Engineer: What surface does this 72-residue minibinder cover on its target, an acyl carrier protein from Actinomycetes?

The target sequence is MTSDGTLTARLTRIWESALGLDDIEPSENFLDLGGDSMTATTVIAGIRGEFGVALPLRALFDHPTVAELAEVVAAARPSAVAAGSALKEDR

The starting binder is MSRRERRRRRKIRFALDLMEEYADSDPAFARRLLEGARREGVPESIIREARRRPIREWAEFIRRKLRELEAQ

Modelled complex:
Amino acid sequence: MTSDGTLTARLTRIWESALGLDDIEPSENFLDLGGDSMTATTVIAGIRGEFGVALPLRALFDHPTVAELAEVVAAARPSAVAAGSALKEDR
Amino acid sequence: MSRRERRRRRKIRFALDLMEEYADSDPAFARRLLEGARREGVPESIIREARRRPIREWAEFIRRKLRELEAQ
């Protein structure tokens, strides 16, 4: 499994868990799948837990598909954000 | 109701939910969400009247006005 597939696959599972759905395609829109502010909060929390990336809820509003949000997470990747955020928490 | 129209309504609803959540902590974002709701089709008159109210009242005011329009 490639690193891109792993990021997208993990993000898809975060969405599936939050929305109570299976087999979400990366191009499907969060709102079309029945997403709301509560499930969006769950997704953002899941992203922080899985990737060490702290995204605001507006990120999901602005990038409402797994494919789009994966790009945001990749740009904020754990190597940069986790080093700053997670390591400080350990201290 | 068409798929495009249903998607617009969900976008408006999400914007209103976020507007309510962020009204106190990020009023600038709440104002951007109001503009987003306008772009998605909330009538200009409703937007203008909402702006005359405190930000924390915007979401419920707009929800009520939209329900009134649909009930006609």
């Amino acid at each position: 499994m490639t690193s891109d597939g792993t990021l997208t696959a993990r993000l898809t599972r975060i969405w599936e868990s939050a929305l109570g759905l299976d087999d979400i395609e990366p191009s499907e829109n969060f709102l079309d799948l029945g997403g709301d502010s509560m499930t969006a909060t769950t997704v953002i929390a899941g992203i922080r837990g899985e990737f060490g990336v702290a995204l605001p809820l507006r990120a999901l509003f602005d990038h409402p598909t797994v494919a789009e949000l994966a790009e945001v997470v990749a740009a904020a990747r754990p190597s940069a954000v986790a080093a700053g955020s997670a390591l400080k928490e350990d201290r | 109701m068409s798929r495009r129209e249903r998607r617009r309504r969900r976008k408006i609803r999400f914007a209103l939910d976020l507007m309510e959540e962020y009204a106190d902590s990020d009023p600038a974002f709440a104002r951007r969400l109001l503009e987003g709701a306008r772009r998605e089709g909330v009538p200009e008159s409703i937007i203008r009247e909402a702006r005359r109210r405190p930000i924390r009242e915007w979401a419920e005011f707009i929800r009520r006005k939209l329900r009134e329009l649909e009930a006609q």

Analyst: It covers a hydrophobic patch with a polar, charged rim. Target Leu31, Ala40, Leu57 and Phe61 form the patch, bordered by Asn29, Asp32, Asp36, Ser37 and Arg58. The binder's first helix lies across it, helped by the following loop and second helix. Every structure and every change in binding we discuss is a computed prediction, with no measurement behind it.

Engineer: Take the best design so far as the baseline. How does a candidate with Phe14His in the first helix, Asp26Arg in the loop and Phe29Trp in the second helix compare?

Analyst: It scores below the baseline and has no reliable placement on the target. Originally, binder Phe14 touches target Leu31, Asp36, Ser37, Ala40 and Phe61, while binder Asp26 forms a salt bridge with target Arg58 and binder Phe29 rests against that arginine. A more polar ring, charge repulsion or added bulk could each be responsible.

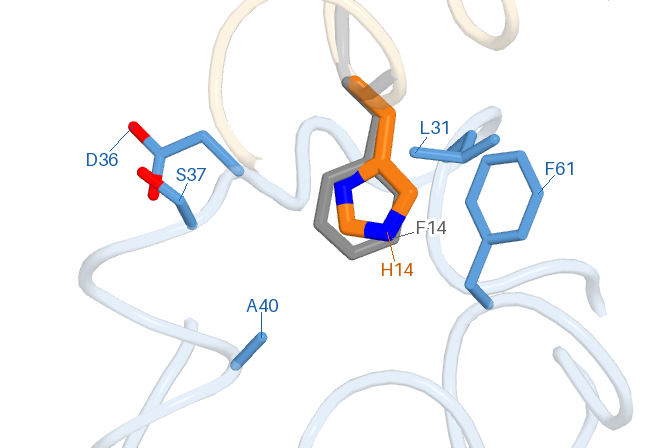
Phe14His overlaid on the earlier pose, with the old side chain gray, the new one orange, and target Leu31, Asp36, Ser37, Ala40 and Phe61 blue. Dashes in these pictures mark polar contacts in a single prediction; the description keeps to bonds found in a majority of the models.

Engineer: What about Phe29Leu alone?

Analyst: The predicted effect is negative. Phenylalanine offers target Arg58 a flat aromatic face, a good partner for arginine that leucine cannot supply. That explanation is an inference, since this candidate's position on the target is uncertain.

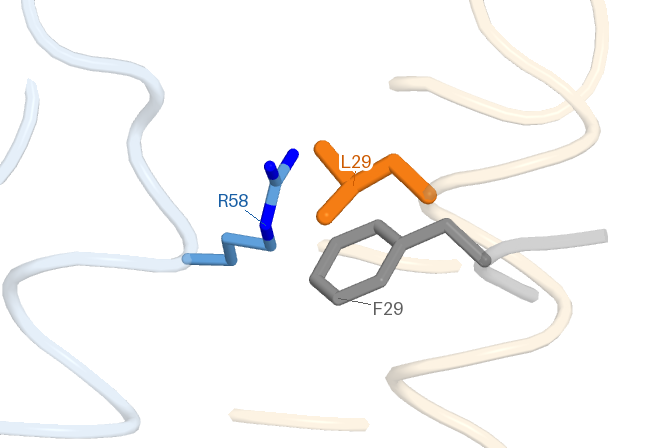
Phe29Leu beside target Arg58.

Engineer: And Arg7Ile, early in the first helix?

Analyst: It scores about level with the baseline and is not kept. Arginine lies against target Asn29 and Asp32, whereas isoleucine reaches only Asp32. Elsewhere, binder Tyr22 gains packing and a backbone hydrogen bond with target Arg58, and binder Arg32 pairs with target Asp62. Some packing on target Leu31 and Phe61 disappears, so gains and losses may cancel.

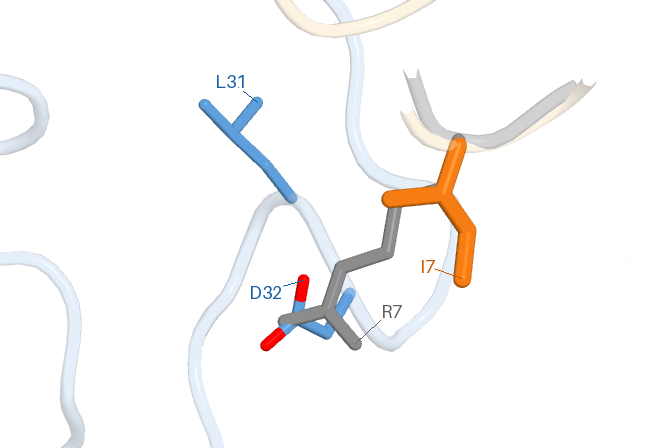
Arg7Ile near target Leu31 and Asp32, with the old binder overlaid on the new pose.

Engineer: What does Phe14Leu do?

Analyst: This candidate scores below the baseline, with no dependable bound structure. Leucine is still hydrophobic, but probably cannot fill the space that the ring occupies among target Leu31, Ala40 and Phe61.

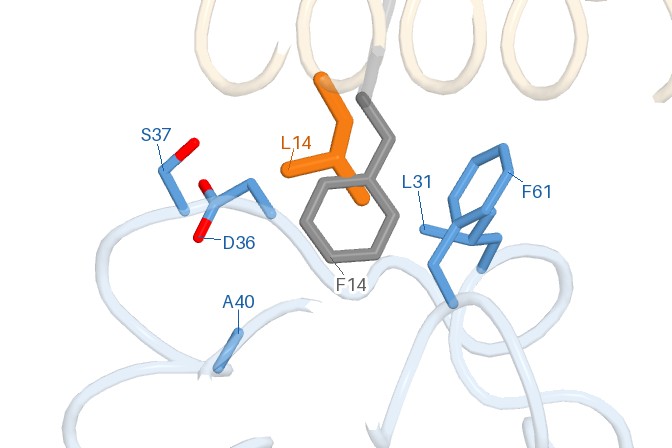
Phe14Leu among target Leu31, Asp36, Ser37, Ala40 and Phe61.

Engineer: How does Arg10Tyr fare, a helical turn earlier?

Analyst: Its predicted effect is negative. Binder Arg10 rests on target Leu31 and donates a hydrogen bond to its backbone. A rigid, bulky ring may fit this polar edge poorly, though the prediction is too uncertain to show where tyrosine goes.

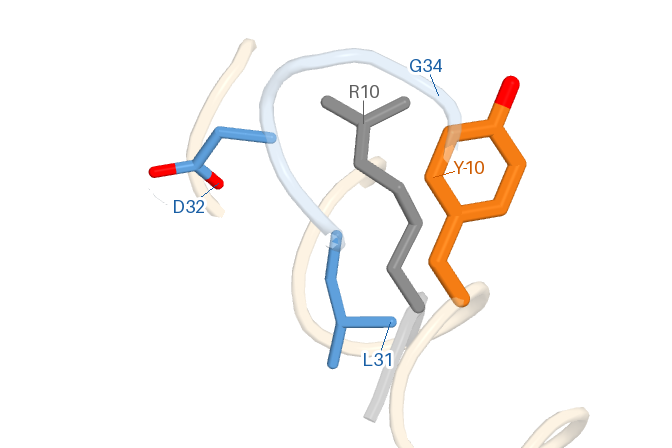
Arg10Tyr near target Leu31, Asp32 and Gly34.

Engineer: Suppose the mutation is Phe14Ser.

Analyst: That scores below the baseline, and no clear binding arrangement emerges. Small, polar serine would presumably leave uncovered much of the hydrophobic surface that phenylalanine buries, including parts of target Leu31 and Phe61.

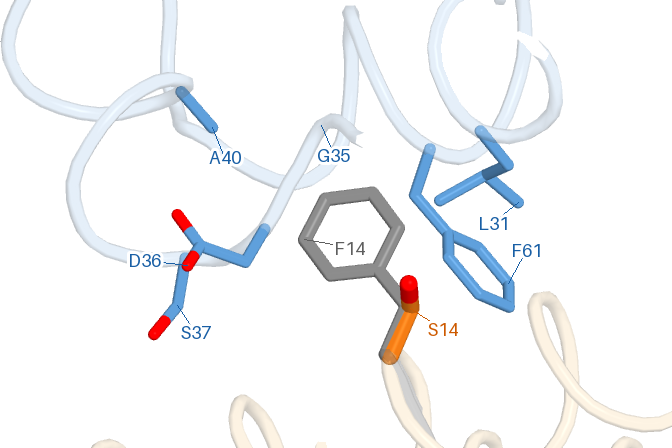
Phe14Ser overlaid on the earlier pose, near target Leu31, Ser37, Ala40 and Phe61.

Engineer: What happens with Arg7Lys, Phe14Tyr and Leu18Tyr together, all in the first helix?

Analyst: The predicted effect is negative, and the new contacts cannot be assigned. In the baseline, binder Leu18 sits against target Leu57 and Phe61, next to binder Phe14. The tyrosines would bring hydroxyl groups and extra bulk into this oily region, while lysine preserves the charge at position 7. Crowding is plausible, but no single mutation can be blamed.

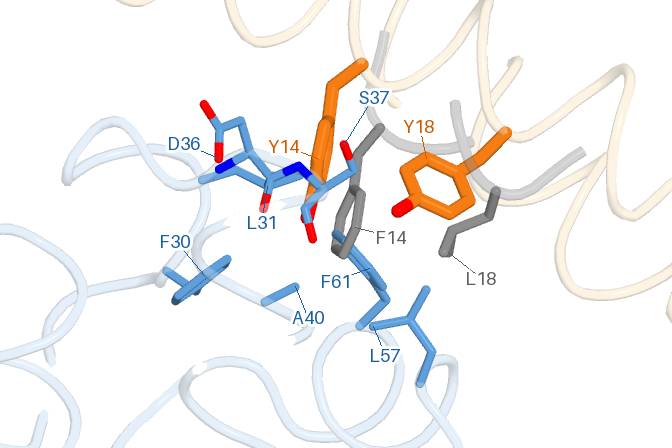
Phe14Tyr and Leu18Tyr with target residues including Leu31, Ala40, Leu57 and Phe61.

Engineer: How about Arg10Asn?

Analyst: The predicted effect is neutral, so the baseline stays. Asparagine gives up arginine's hold on target Leu31 and leans on target Asp36. Binder Lys11 and Arg32 gain salt bridges to target Asp32 and Asp62 respectively, and binder Tyr22 meets target Arg58, while binder Ala15 leaves target Phe61. The rearrangement seems to compensate for what is lost.

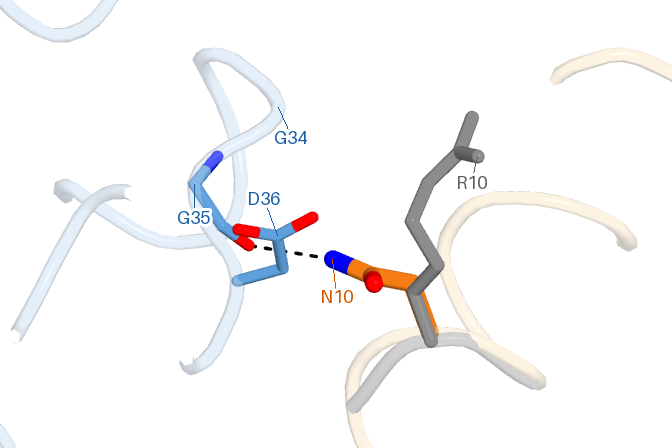
Arg10Asn near target Gly34, Gly35 and Asp36, with the old binder overlaid on the new pose.

Engineer: And Arg10Lys?

Analyst: It roughly ties with the baseline and is not adopted. Lysine also trades target Leu31 for Asp36. Binder Arg7 gains a hydrogen bond to the backbone of target Asp32, and binder Tyr22 and Ala15 change contacts as they do with asparagine. Position 10 appears to accept several polar side chains that lack a bulky ring.

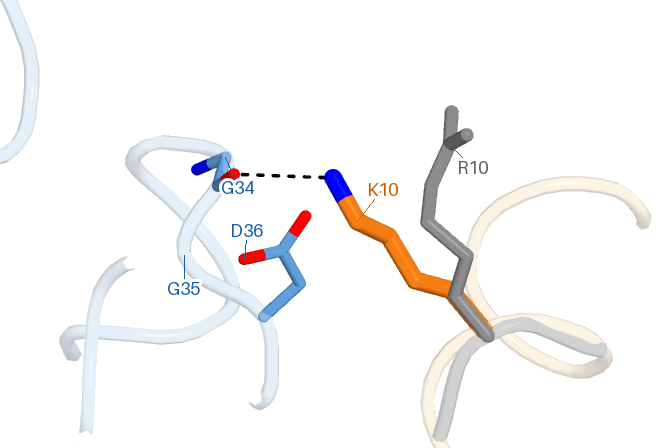
Arg10Lys near target Gly34, Gly35 and Asp36, with the old binder overlaid on the new pose.

Engineer: What is predicted for Arg7Ser?

Analyst: A positive effect, and this candidate becomes the baseline. Arginine's packing against target Asn29 and Asp32 gives way to a hydrogen bond from serine to Asp32. Binder Lys11 and Arg32 form salt bridges with target Asp32 and Asp62, and binder Tyr22 bonds to the backbone of target Arg58. Binder Arg10 and Ala15 lose their packing against target Leu31 and Phe61. Those gains elsewhere also occur in neutral candidates, so the difference may lie in having them together, or in serine's own bond.

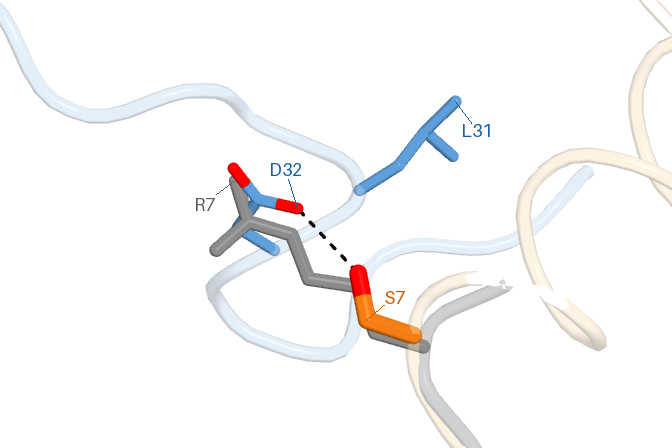
Arg7Ser near target Leu31 and Asp32, with the old binder overlaid on the new pose.

Engineer: With Ser7 in place, what about Met1Pro at the chain's start, Ser25Thr in the first helix and Gly36Ala in the second?

Analyst: This candidate scores far above the baseline, and all three mutations carry forward. Positions 1 and 25 have no lasting contact with the target before or after. Binder Ala36, however, sets a methyl group against target Phe61, where glycine makes no steady contact. Alanine also favors a helix more than glycine does. That makes it an appealing explanation, but its contribution is not isolated.

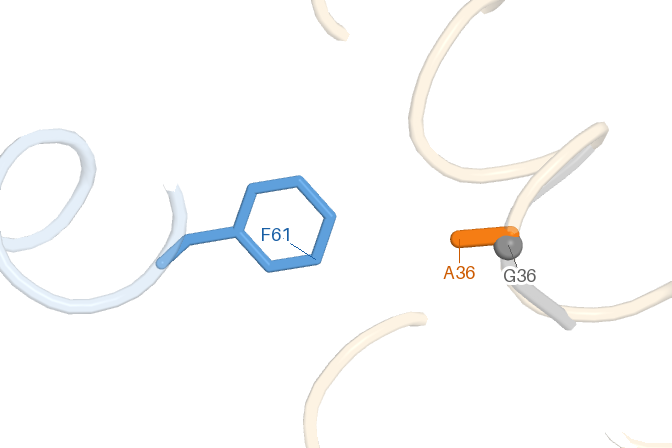
Gly36Ala beside target Phe61.

Engineer: What comes of combining Ala15Leu, Glu40Tyr and Ile55Pro, in the first, second and fourth helices?

Analyst: The predicted effect is strongly negative. None of the original residues touches the target consistently in the baseline. Now binder Leu15 presses on target Phe61, binder Tyr40 grazes it, and Pro55 stays out of contact. Binder Phe14 and Tyr22 also pick up target Phe30 and Leu57 respectively. Added contacts evidently need not mean a better fit, and these do not explain the drop.

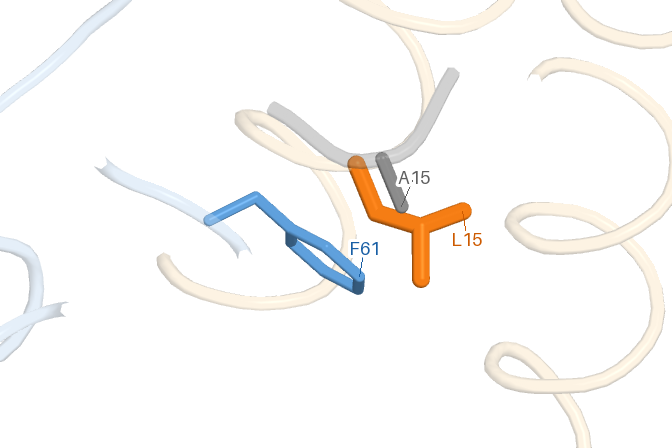
Ala15Leu beside target Phe61.

Engineer: And Ile55Pro by itself?

Analyst: It scores above the baseline and is kept. Neither isoleucine nor proline has a steady target contact, so the interface offers no explanation. Proline restricts the backbone and might affect the binder's own shape. The result suggests that the preceding loss involves Ala15Leu, Glu40Tyr or both.

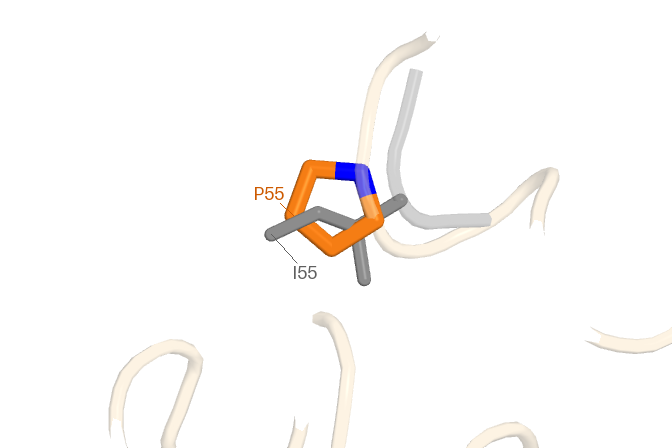
Ile55Pro, with no target residue near enough to be drawn.

Engineer: On that baseline, what does Ser7Ala do?

Analyst: The predicted effect is negative. Removing the hydroxyl removes the hydrogen bond to target Asp32, which alanine only brushes. Binder Arg10 also loses its bond to that aspartate's backbone. Serine's advantage therefore seems to involve hydrogen bonding as well as small size.

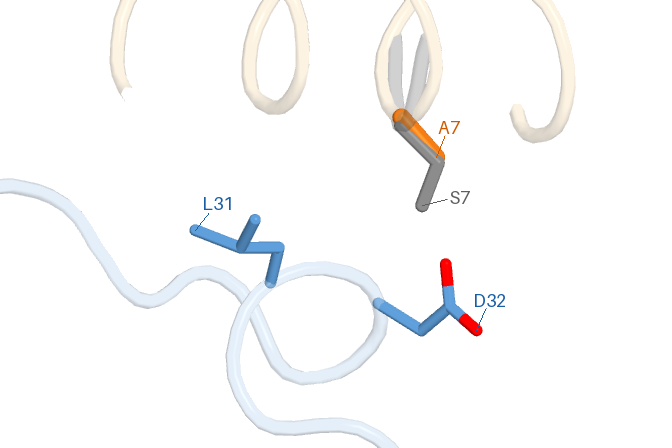
Ser7Ala near target Leu31 and Asp32.

Engineer: How does Phe29Leu fare in the present background?

Analyst: Again it scores below the baseline. Here binder Phe29 touches both target Arg58 and Phe61, while leucine retains only Arg58. The ring's breadth probably lets it connect the charged rim to the hydrophobic patch.

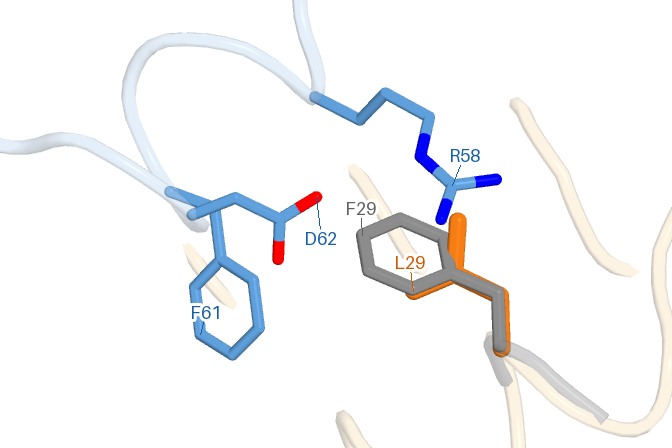
Phe29Leu near target Arg58, Phe61 and Asp62.

Engineer: What about Tyr22Gln, late in the first helix?

Analyst: That candidate scores far below the baseline. Tyrosine lies against target Arg58 and hydrogen bonds to its backbone, whereas glutamine holds no steady contact. Binder Arg10 also loses its bond to the backbone of target Asp32. Glutamine can donate hydrogen bonds, but likely lacks the reach and rigidity to do so here.

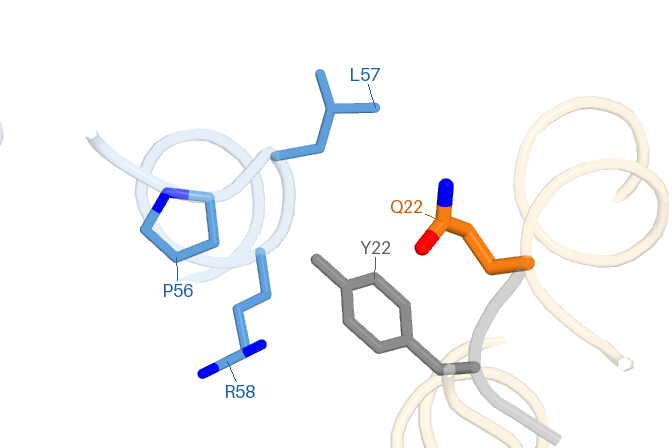
Tyr22Gln near target Pro56, Leu57 and Arg58.

Engineer: And Ala15Leu on its own?

Analyst: Its predicted effect is strongly negative. Alanine has no regular target contact in the baseline, and leucine reaches target Phe61, but the bond from binder Arg10 to the backbone of target Asp32 disappears. Since other binder side chains already surround Phe61, leucine may act as a wedge that disturbs their fit. This mutation could account for the earlier loss with Glu40Tyr and Ile55Pro, although the effect of Glu40Tyr alone is unknown.

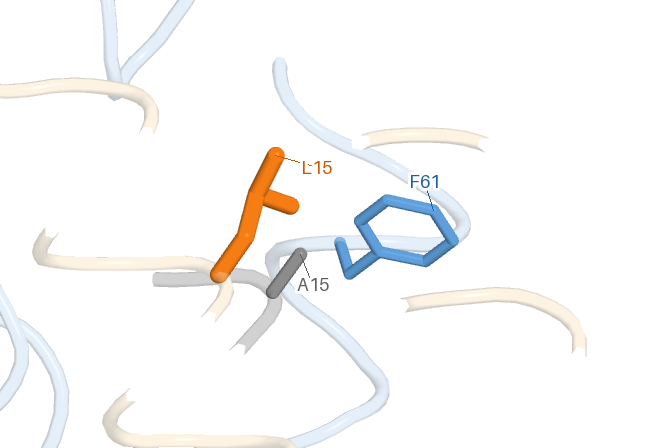
Ala15Leu next to target Phe61.

Engineer: How does a candidate with Arg10Met, Lys11Leu and Phe14Met, along the first helix, compare?

Analyst: It scores far below the baseline, without a trustworthy bound arrangement. Methionine cannot reproduce the hydrogen bonds from binder Arg10 to the backbone of target Leu31 and Asp32, and leucine cannot replace the salt bridge from binder Lys11 to target Asp32. Position 14 also exchanges its ring for a flexible chain. Any of these losses could contribute.

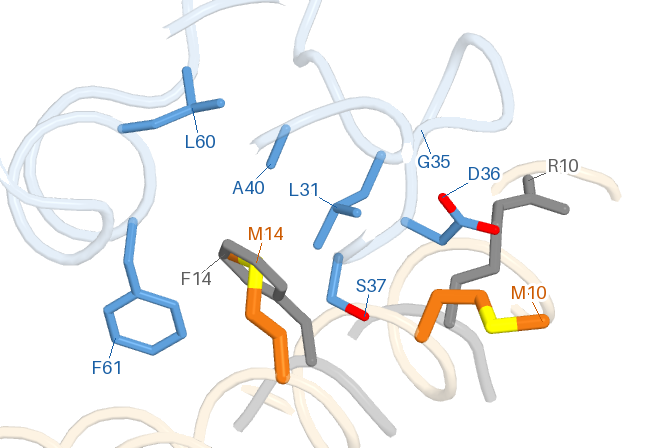
Phe14Met and Arg10Met with target residues including Leu31, Asp36, Ala40 and Phe61.

Engineer: What about Phe14Tyr and Leu18Val, with Arg32His in the second helix?

Analyst: The predicted effect is strongly negative, and the binder's placement is unresolved. Tyrosine adds a hydroxyl where binder Phe14 meets the hydrophobic patch. Valine has less reach than leucine toward target Leu57 and Phe61, and histidine, shorter and mostly uncharged, is unlikely to preserve the salt bridge to target Asp62. Their separate effects cannot be told apart.

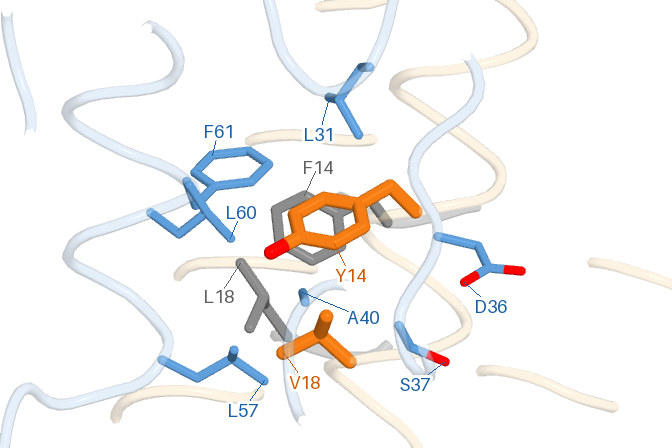
Phe14Tyr and Leu18Val with target residues including Leu31, Ala40, Leu57 and Phe61.

Engineer: Which design is best overall?

Analyst: The one carrying Met1Pro, Arg7Ser, Ser25Thr, Gly36Ala and Ile55Pro. It scores far above the starting binder, and its interface is predicted with confidence.

Its sequence is PSRRERSRRRKIRFALDLMEEYADTDPAFARRLLEAARREGVPESIIREARRRPPREWAEFIRRKLRELEAQ

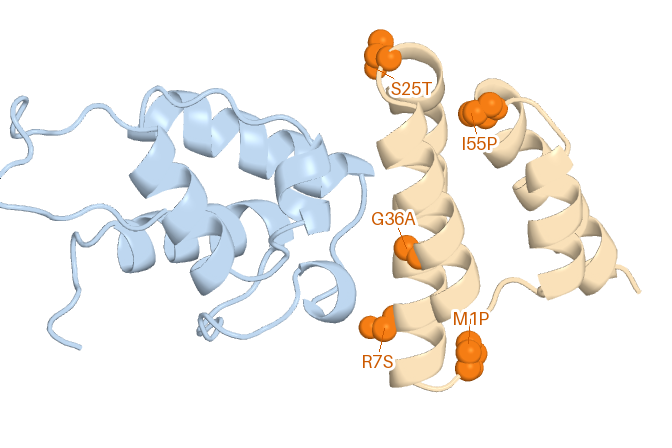
The whole final complex, with the target pale blue, the binder pale orange and side chains that differ from the start as orange spheres.

Engineer: So what does this target want from a binder?

Analyst: The predictions favor a closely fitted hydrophobic center. Binder Phe14 spans target Leu31, Ser37, Ala40 and Phe61, and every candidate replacing it scores lower, though only leucine and serine are tested alone. Binder Leu18, Phe29, Leu33 and Ala36 complete the enclosure of target Phe61, with an aromatic ring preferred to leucine at position 29 and a small residue at nearby position 15.

Around that center, they favor polar partners for the rim. At one end, binder Ser7 offers a hydroxyl and Lys11 a positive charge to target Asp32, while binder Arg10 bonds to the adjacent target backbone, though asparagine or lysine does about as well there in the starting design. Binder Asp17 hydrogen bonds to target Ser37. At the other end, binder Tyr22 and Asp26 hold target Arg58 by its backbone and its charge, and binder Arg32 pairs with target Asp62. Away from the interface, proline is favored at position 55 for reasons the contacts do not reveal.

For predicted binding, the changes to avoid are shrinking the aromatic residues at binder positions 14, 22 and 29, removing the hydroxyl at 7, placing tyrosine at 10, and adding leucine's bulk at 15 beside target Phe61.